Engineer: The starting design is a 74-residue minibinder against a WD40 repeat domain-containing protein from Verrucomicrobiaceae.

The target sequence is MNFTNPSVRLVDEACYSFGSADNRCRYPVEVNLSEGFRPSSVLGLLVDDVPTIVVGSGGTGGGHDDSLLRLGAVIYFVVGRHVCRFSLGMDRLDWTLATDEYACFGIHHCQVHDCLISHGELAICRFSPDGEILWSAGGADIFSEGFALHDDFIEAVDFNGRRYRFDHATGRPMDR

The binder starts as LNITATADFDAGTITAELDDGYTLKEIIVPIPQDDKITAAIEFYDPDGNFRVYHAQVVRDGDEQTATVKEAPYR

Folding the sequences together gives this model.
């Protein structure tokens, strides 16, 4: 185990059957956030290439570049509509948090404001390191066409090209 | 890939037709609206790869206009 900087990656486990002994890759910890129903999104977390935890959730999506955010010894990662926090040194899932009713596209850290932001299909959400939603903001349509953190606002673009600017502290709409 | 999307505004649903060899998995409508239906169309391509497109159908009188585009990855 790498005590200072273990490698981490998410892998797609779409064929994983929770509670089954017959999976090709076995995870010592299984978390099905779909409450016993078949999840629509399943991702495995590998730490130093060792299968560590597999998580299933409702919602759309597989792993991609914005699905995993590492801050020191802490990993935030997305599975379906949930954001999960994982402590590397303890190999411990700290909490899970549904940040969107449908799908979370990514997790972002703003250094200027020291805030954690999730970009979801229906909602832009600020959450705390303790797993609390601080605010959640929606739009007139799905946030499918763009997302960017700026020093002075959070930008999202919906399906029709409408641009939204949200205040980091409050989530309220801002003028240009 | 050609996806044809048609809405039933009374039911609040979208029907999608895909090219041969593509397999529809699910159509999900996150926001129902009176004259606009937006959906995620989940499917598998002929190689078995999972893919998602977004479709929006807008009603203007007795006309429907569909916009279909691949959902972006982040």
């Amino acid at each position: 185990m790498n005590f200072t900087n273990p490698s981490v990656r998410l892998v797609d486990e779409a064929c994983y059957s929770f509670g089954s002994a017959d999976n090709r890759c076995r995870y010592p910890v299984e978390v099905n956030l779909s409450e016993g129903f078949r999840p629509s999104s399943v991702l495995g977390l590998l730490v130093d290439d060792v299968p560590t935890i597999v998580v299933g959730s409702g919602g759309t999506g597989g792993g991609h570049d914005d699905s995993l955010l590492r801050l020191g010894a802490v990993i935030y990662f997305v599975v379906g509509r949930h954001v999960c926090r994982f402590s590397l040194g303890m190999d411990r899932l700290d909490w899970t948090l549904a940040t969107d009713e449908y799908a979370c596209f990514g997790i972002h850290h703003c250094q200027v404001h020291d805030c954690l932001i999730s970009h979801g299909e229906l909602a832009i959400c600020r959450f705390s390191p303790d797993g609390e939603i601080l605010w959640s903001a929606g739009g007139a349509d799905i946030f499918s066409e763009g997302f960017a953190l700026h020093d002075d606002f959070i930008e999202a673009v919906d399906f029709n090209g409408r641009r939204y600017r949200f205040d980091h502290a409050t989530g309220r709409p801002m003028d240009r | 890939l050609n996806i044809t999307a048609t809405a039933d505004f009374d039911a609040g649903t979208i029907t999608a037709e895909l090219d041969d060899g593509y397999t529809l998995k699910e159509i999900i409508v996150p926001i129902p609206q009176d004259d606009k239906i937006t959906a995620a169309i989940e499917f598998y391509d002929p190689d078995g790869n999972f893919r998602v497109y977004h479709a929006q159908v807008v009603r203007d009188g007795d006309e429907q206009t569909a916009t279909v585009k691949e959902a972006p990855y982040r």

How does it sit?

Analyst: Every structure here is a model, and every binding effect is a prediction from assessing the modelled interface, with nothing measured. The binder lays its strands across several target loops. Binder I28, P30 and I31 cover a patch formed by target Y102, L122 and I142. Binder K36 forms a salt bridge with target D141, which also takes hydrogen bonds from binder T38 and Q56.

Nearby, binder H54, Q56, T67 and K69 gather around target F159, with K69 also pairing with target E145. Binder E42, F50 and V52 rest against target T60. In the binder's tail, P72 meets target S144 and Y73 meets target H64.

Engineer: What does the substitution K36I do in the first round?

Analyst: It ranks lower than the start. Lysine at this strand position reaches target D141 with a positive charge, whereas the shorter, uncharged isoleucine finds no lasting partner. The lost salt bridge is the likely cost.

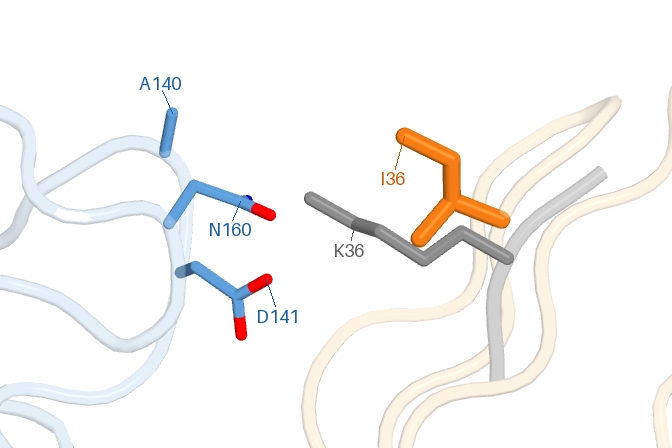
Binder K36I near target A140, D141 and N160, with the old side chain gray, the new one orange and target residues blue. Here and below, any dashes link polar atoms that lie close in one sampled model; the text goes by what most predictions agree on, which may be fewer bonds.

Engineer: And K36M, at the same position?

Analyst: This is expected to reduce affinity. Methionine lies against target N160, and binder Y44 picks up target R38, but the bridge to target D141 is again missing. Length and flexibility apparently cannot replace the charge, so K36 stays.

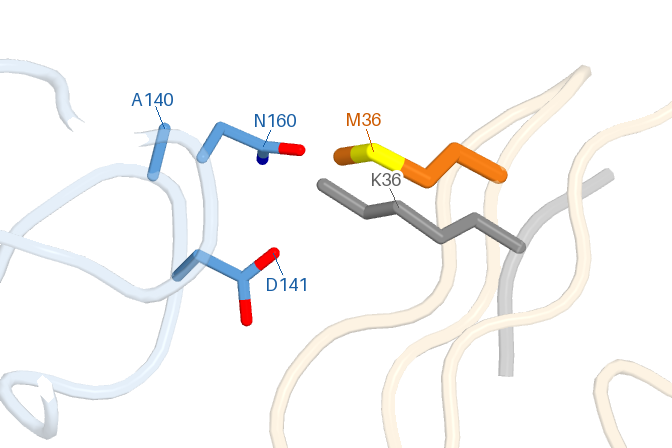
Binder K36M with target A140, D141 and N160.

Engineer: What about T38G, in the same strand?

Analyst: It ranks far lower. Threonine offers a hydroxyl to target D141 and nonpolar surface to target I142. Glycine supplies neither and may also loosen the strand. The variant has no reliable placement on the target, so these explanations are inferences from the starting structure.

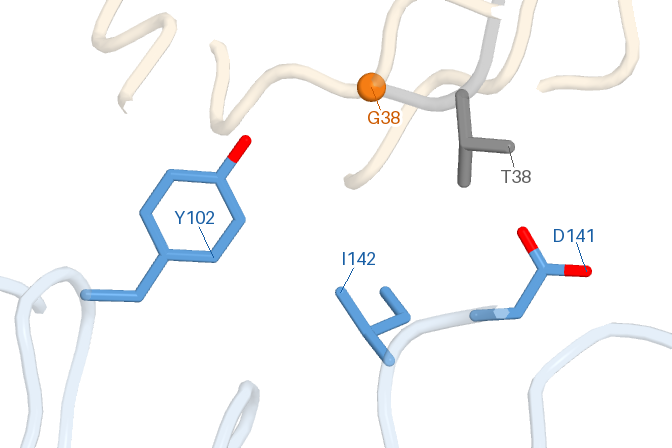
Binder T38G with target Y102, D141 and I142.

Engineer: How do K69I and Y73I fare together?

Analyst: They are expected to reduce affinity greatly. Binder K69 pairs with target E145 and lies along target F159, while Y73 touches target H64. The isoleucines remove a charge and an aromatic ring, and the binding arrangement becomes uncertain. Either substitution could be responsible, or both.

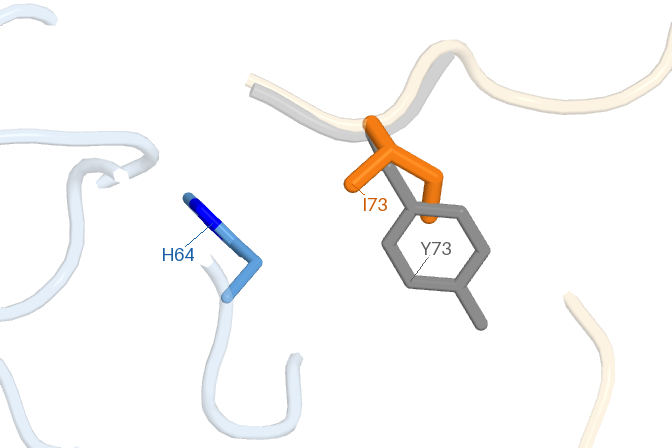
Binder Y73I beside target H64, with the variant laid onto the earlier design's pose.

Engineer: What happens with T38R?

Analyst: That ranks far lower, with no dependable model of the complex. Arginine could in principle pair with target D141, but it is much larger than the threonine fitted against target I142. Taken with the glycine result, this suggests the position needs a compact side chain that still fills the space.

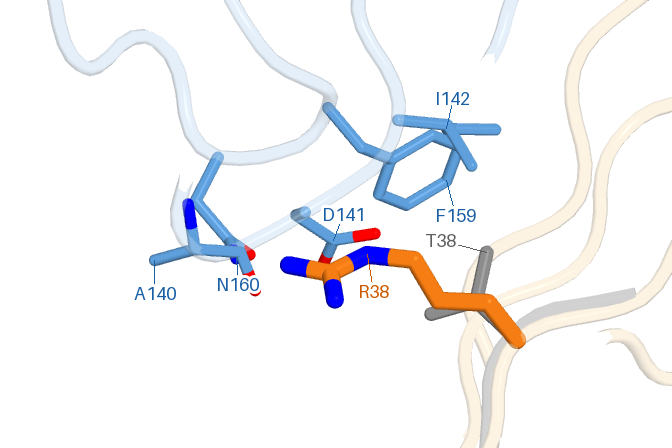
Binder T38R laid onto the earlier design's pose, with target A140, D141, I142, F159 and N160.

Engineer: The next round combines I28L and P72K. What is the outcome?

Analyst: The pair is expected to enhance affinity and becomes the best design so far. Leucine keeps isoleucine's hydrophobic contact with target Y102. In the tail, proline rests against target S144, whereas lysine, which can donate hydrogen bonds, makes one to the backbone of target E145.

Elsewhere, binder I31 gains target I142, K69 bonds to the backbone of target F159, and Y73 reaches target G146. A better seated tail is a plausible explanation, though neither substitution is tested alone. Both carry forward.

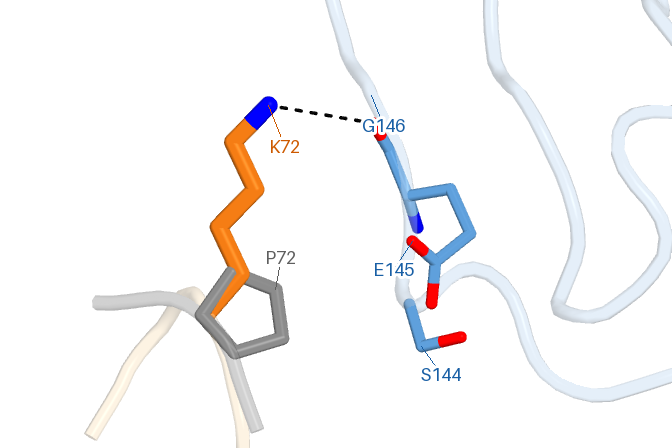
Binder P72K with target S144, E145 and G146.

Engineer: On that design, what do Q56R and R74L do?

Analyst: They rank lower and are dropped. Binder Q56 here bonds to both target D141 and N160. Arginine keeps N160 and the contact with target F159, but loses D141 despite its complementary charge. Leucine at the binder's end keeps target T60 and adds F105, while binder I31 loses target I142. The lost contacts may outweigh the gain, but the blame cannot be divided.

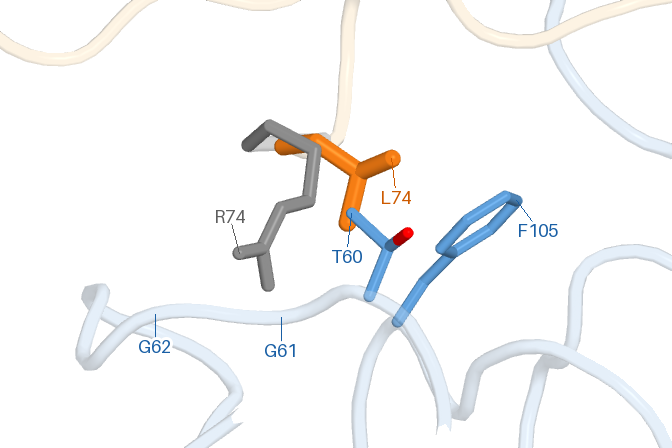
Binder R74L with target T60, G61, G62 and F105.

Engineer: How does Y73L compare with the best design so far?

Analyst: It ranks about level and is not kept. Tyrosine lies among target F105, H119, S144 and G146 and bonds to the backbones of target H64 and F147. Leucine touches only H64 and F105, and the binder shifts.

Binder K72 loses its bond to target E145 and P30 leaves target L122. In exchange, binder E42 and F50 engage target G61, and Y44 bonds to target D12. These gains may offset the losses.

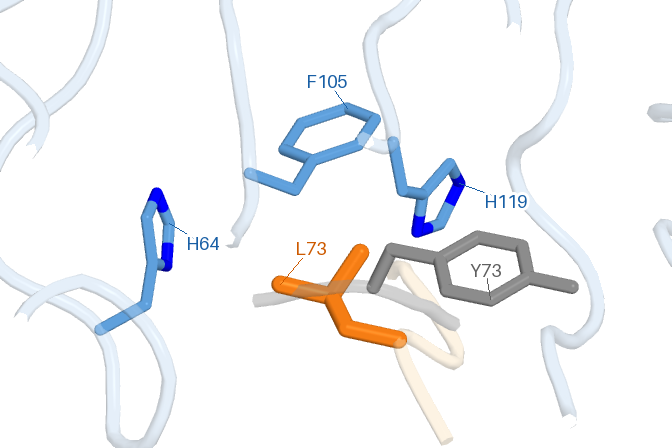
Binder Y73L with target H64, F105 and H119, the old binder laid onto the new pose.

Engineer: What about K36E with Q56I?

Analyst: A large reduction in affinity is expected, and the binder has no trustworthy position on the target. Glutamate replaces the partner of target D141 with a like charge. Isoleucine cannot make glutamine's hydrogen bonds to target D141 and N160. Both plausibly undermine the same polar cluster.

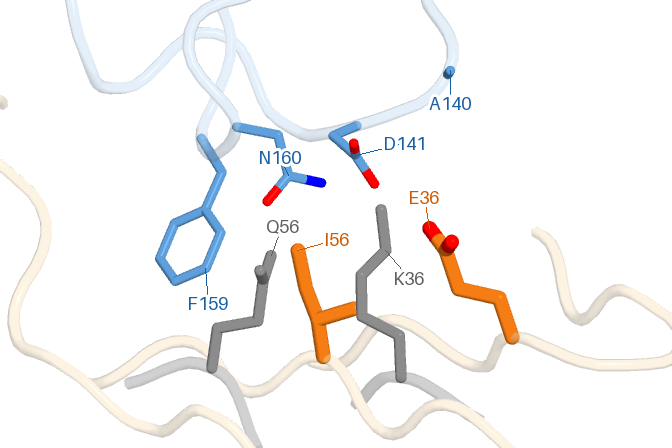
Binder Q56I and K36E with target A140, D141, F159 and N160.

Engineer: And T67D with Y73P?

Analyst: This variant ranks far lower. Aspartate still touches target F159, but puts a charge beside that hydrophobic ring. Proline retains only target H64 and F105 from tyrosine's surroundings, and binder K72 loses its bond to target E145. New contacts from binder Y44, F50 and H54 do not rescue it.

Leucine gives up similar tail contacts without a net penalty, so the aspartate or proline's backbone constraint may matter more here.

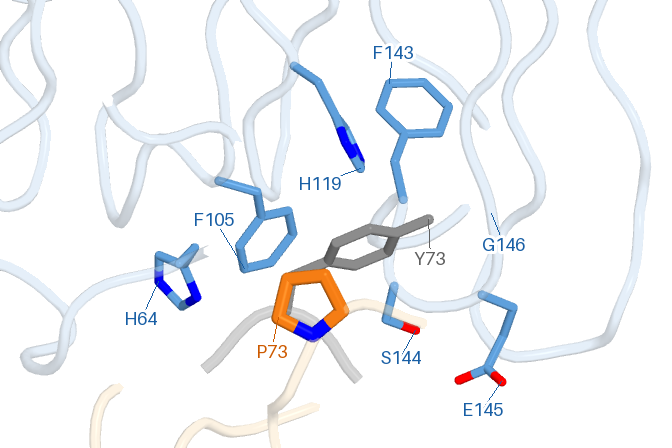
Binder Y73P with target H64, F105, H119, F143, S144, E145 and G146.

Engineer: What does P32Q do on its own?

Analyst: It ranks higher and carries forward as the best design so far. Neither proline nor glutamine at this strand position holds a persistent contact with the target, so direct contacts do not explain it. However, binder P30 gains target E121, E42 bonds to the backbone of target G61, and F50 settles against G61. Removing proline may let the strand relax and reposition the binding face.

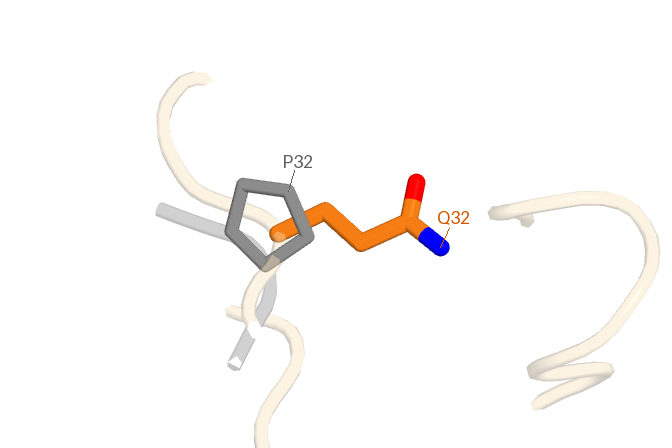
Binder P32Q, with no target residue close enough to be drawn.

Engineer: How does that design respond to A40H and R74Q?

Analyst: Its predicted affinity is essentially unchanged, and neither is kept. Alanine only grazes target T60 and E121, while the larger histidine presses against both and bonds to E121. Position 74 stays peripheral, near target H64.

Binder T38 regains its bond to target D141, and F50 moves from target G61 to T60, but P30 loses target E121 and E42 loses G61. It looks like an even trade.

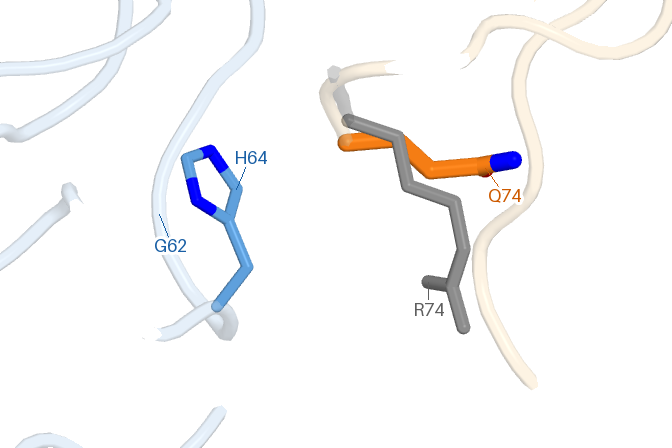
Binder R74Q with target G62 and H64.

Engineer: What comes of P30F and F50S?

Analyst: They rank about the same and are left out. Phenylalanine in the binder loop keeps proline's contacts with target Y102, E121 and I142 but misses L122. The small serine no longer reaches target G61, and binder E42 also loses that residue, while T38 bonds to target D141. Both positions may be tolerant, or the effects may cancel.

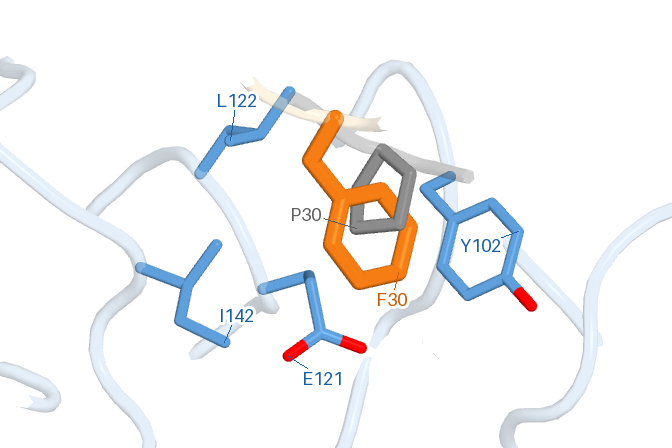
Binder P30F with target Y102, E121, L122 and I142.

Engineer: And the single substitution E26Y?

Analyst: It is expected to leave affinity much as it is. Glutamate only brushes target S40, whereas tyrosine lays its ring against it, and binder E42 adds a bond to target T60. Extra contact at this edge seems to be worth little, and E26 stays.

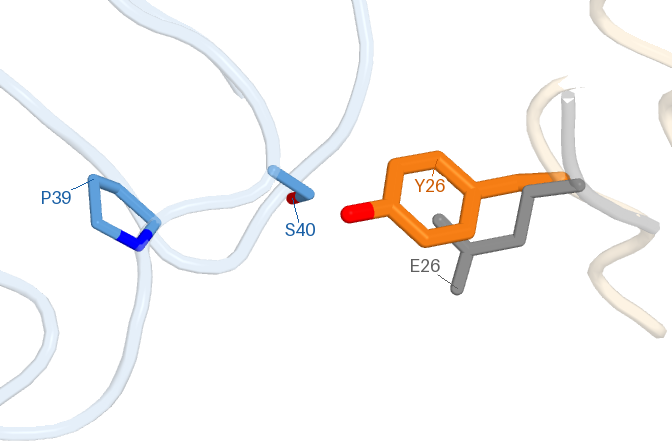
Binder E26Y with target P39 and S40.

Engineer: What about E26P together with E42D?

Analyst: That pair is expected to reduce affinity and is dropped. Proline loses the faint contact with target S40 and may distort its strand. Aspartate still touches target T60 but, being shorter than glutamate, misses the backbone of target G61.

Binder L28 gains target G59, yet P30 loses target Y102 and E121, and Q56 loses target N160. Other variants lose the G61 bond without ranking lower, so the wider disturbance may be the cause.

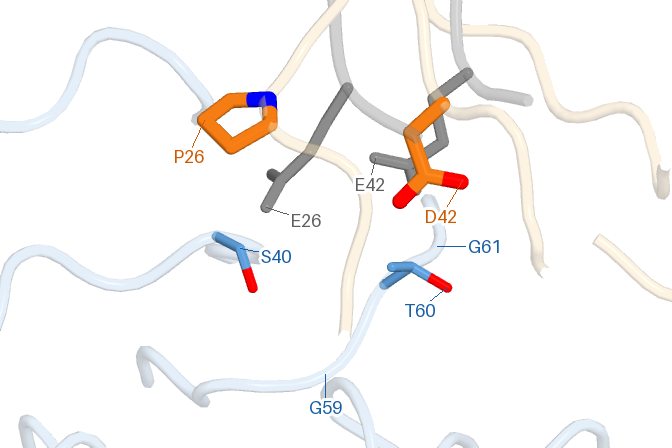
Binder E42D and E26P with target S40, G59, T60 and G61.

Engineer: How do H54Q and Y73F fare?

Analyst: They rank lower and are not adopted. Histidine spans target I142 and F159, but glutamine touches only I142. Phenylalanine occupies tyrosine's site and also contacts target E145 and F147, yet has no hydroxyl for the bond to the F147 backbone.

Binder I31 gains target Y102 and K72 forms a salt bridge with target E145, while P30 loses target Y102 and E121 and Q56 loses target N160. The two substitutions' effects cannot be separated.

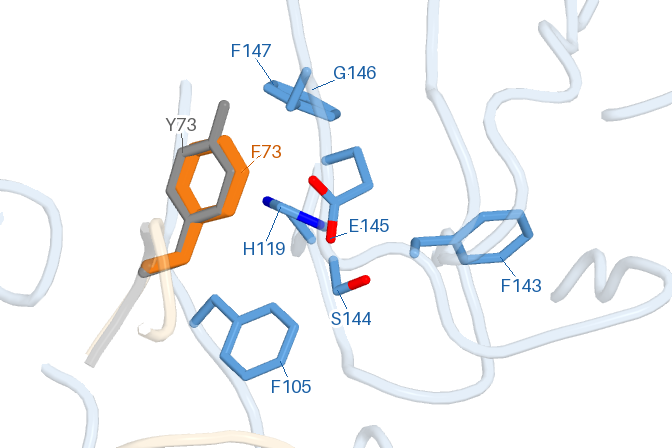
Binder Y73F with target F105, H119, F143, S144, E145, G146 and F147.

Engineer: Which design comes out best overall?

Analyst: The one carrying I28L, P32Q and P72K. It ranks far higher than the start, and its interface is predicted with confidence.

Its sequence is LNITATADFDAGTITAELDDGYTLKEILVPIQQDDKITAAIEFYDPDGNFRVYHAQVVRDGDEQTATVKEAKYR

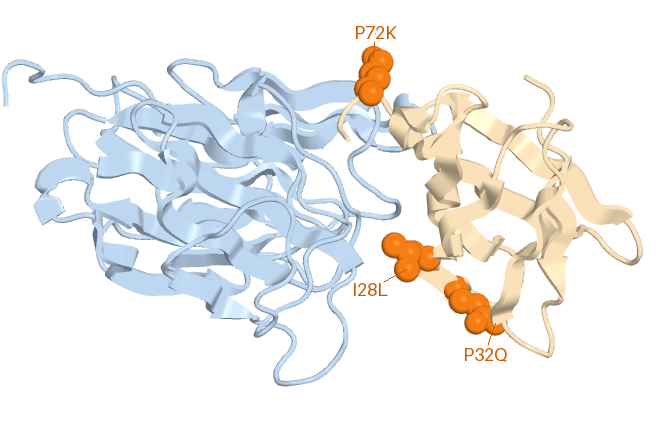
The whole final complex, with the target pale blue, the binder pale orange and side chains that differ from the start as orange spheres.

Engineer: What does this target want from a binder?

Analyst: The predictions favor a positive lysine at binder position 36 for target D141, with a compact threonine at 38 against target I142. These have the clearest support from single substitutions. They also favor glutamine over proline at 32, which seems to act indirectly.

Evidence from contacts and paired substitutions favors nonpolar side chains at binder 28, 30 and 31 over target Y102, L122 and I142. Around target F159, it favors binder H54, T67 and K69, with Q56 bonding to target D141 and N160. In the tail, binder K72 bonds to the backbone of target E145 and Y73 fills the site by target F105 and H119, although leucine does about as well in a shifted pose.

The predictions argue against removing or reversing the charge at binder 36, putting glycine or arginine at 38, and, more tentatively, introducing proline at 26 or 73. Added bulk at 26, 30 or 40 brings no clear predicted gain in the variants tried.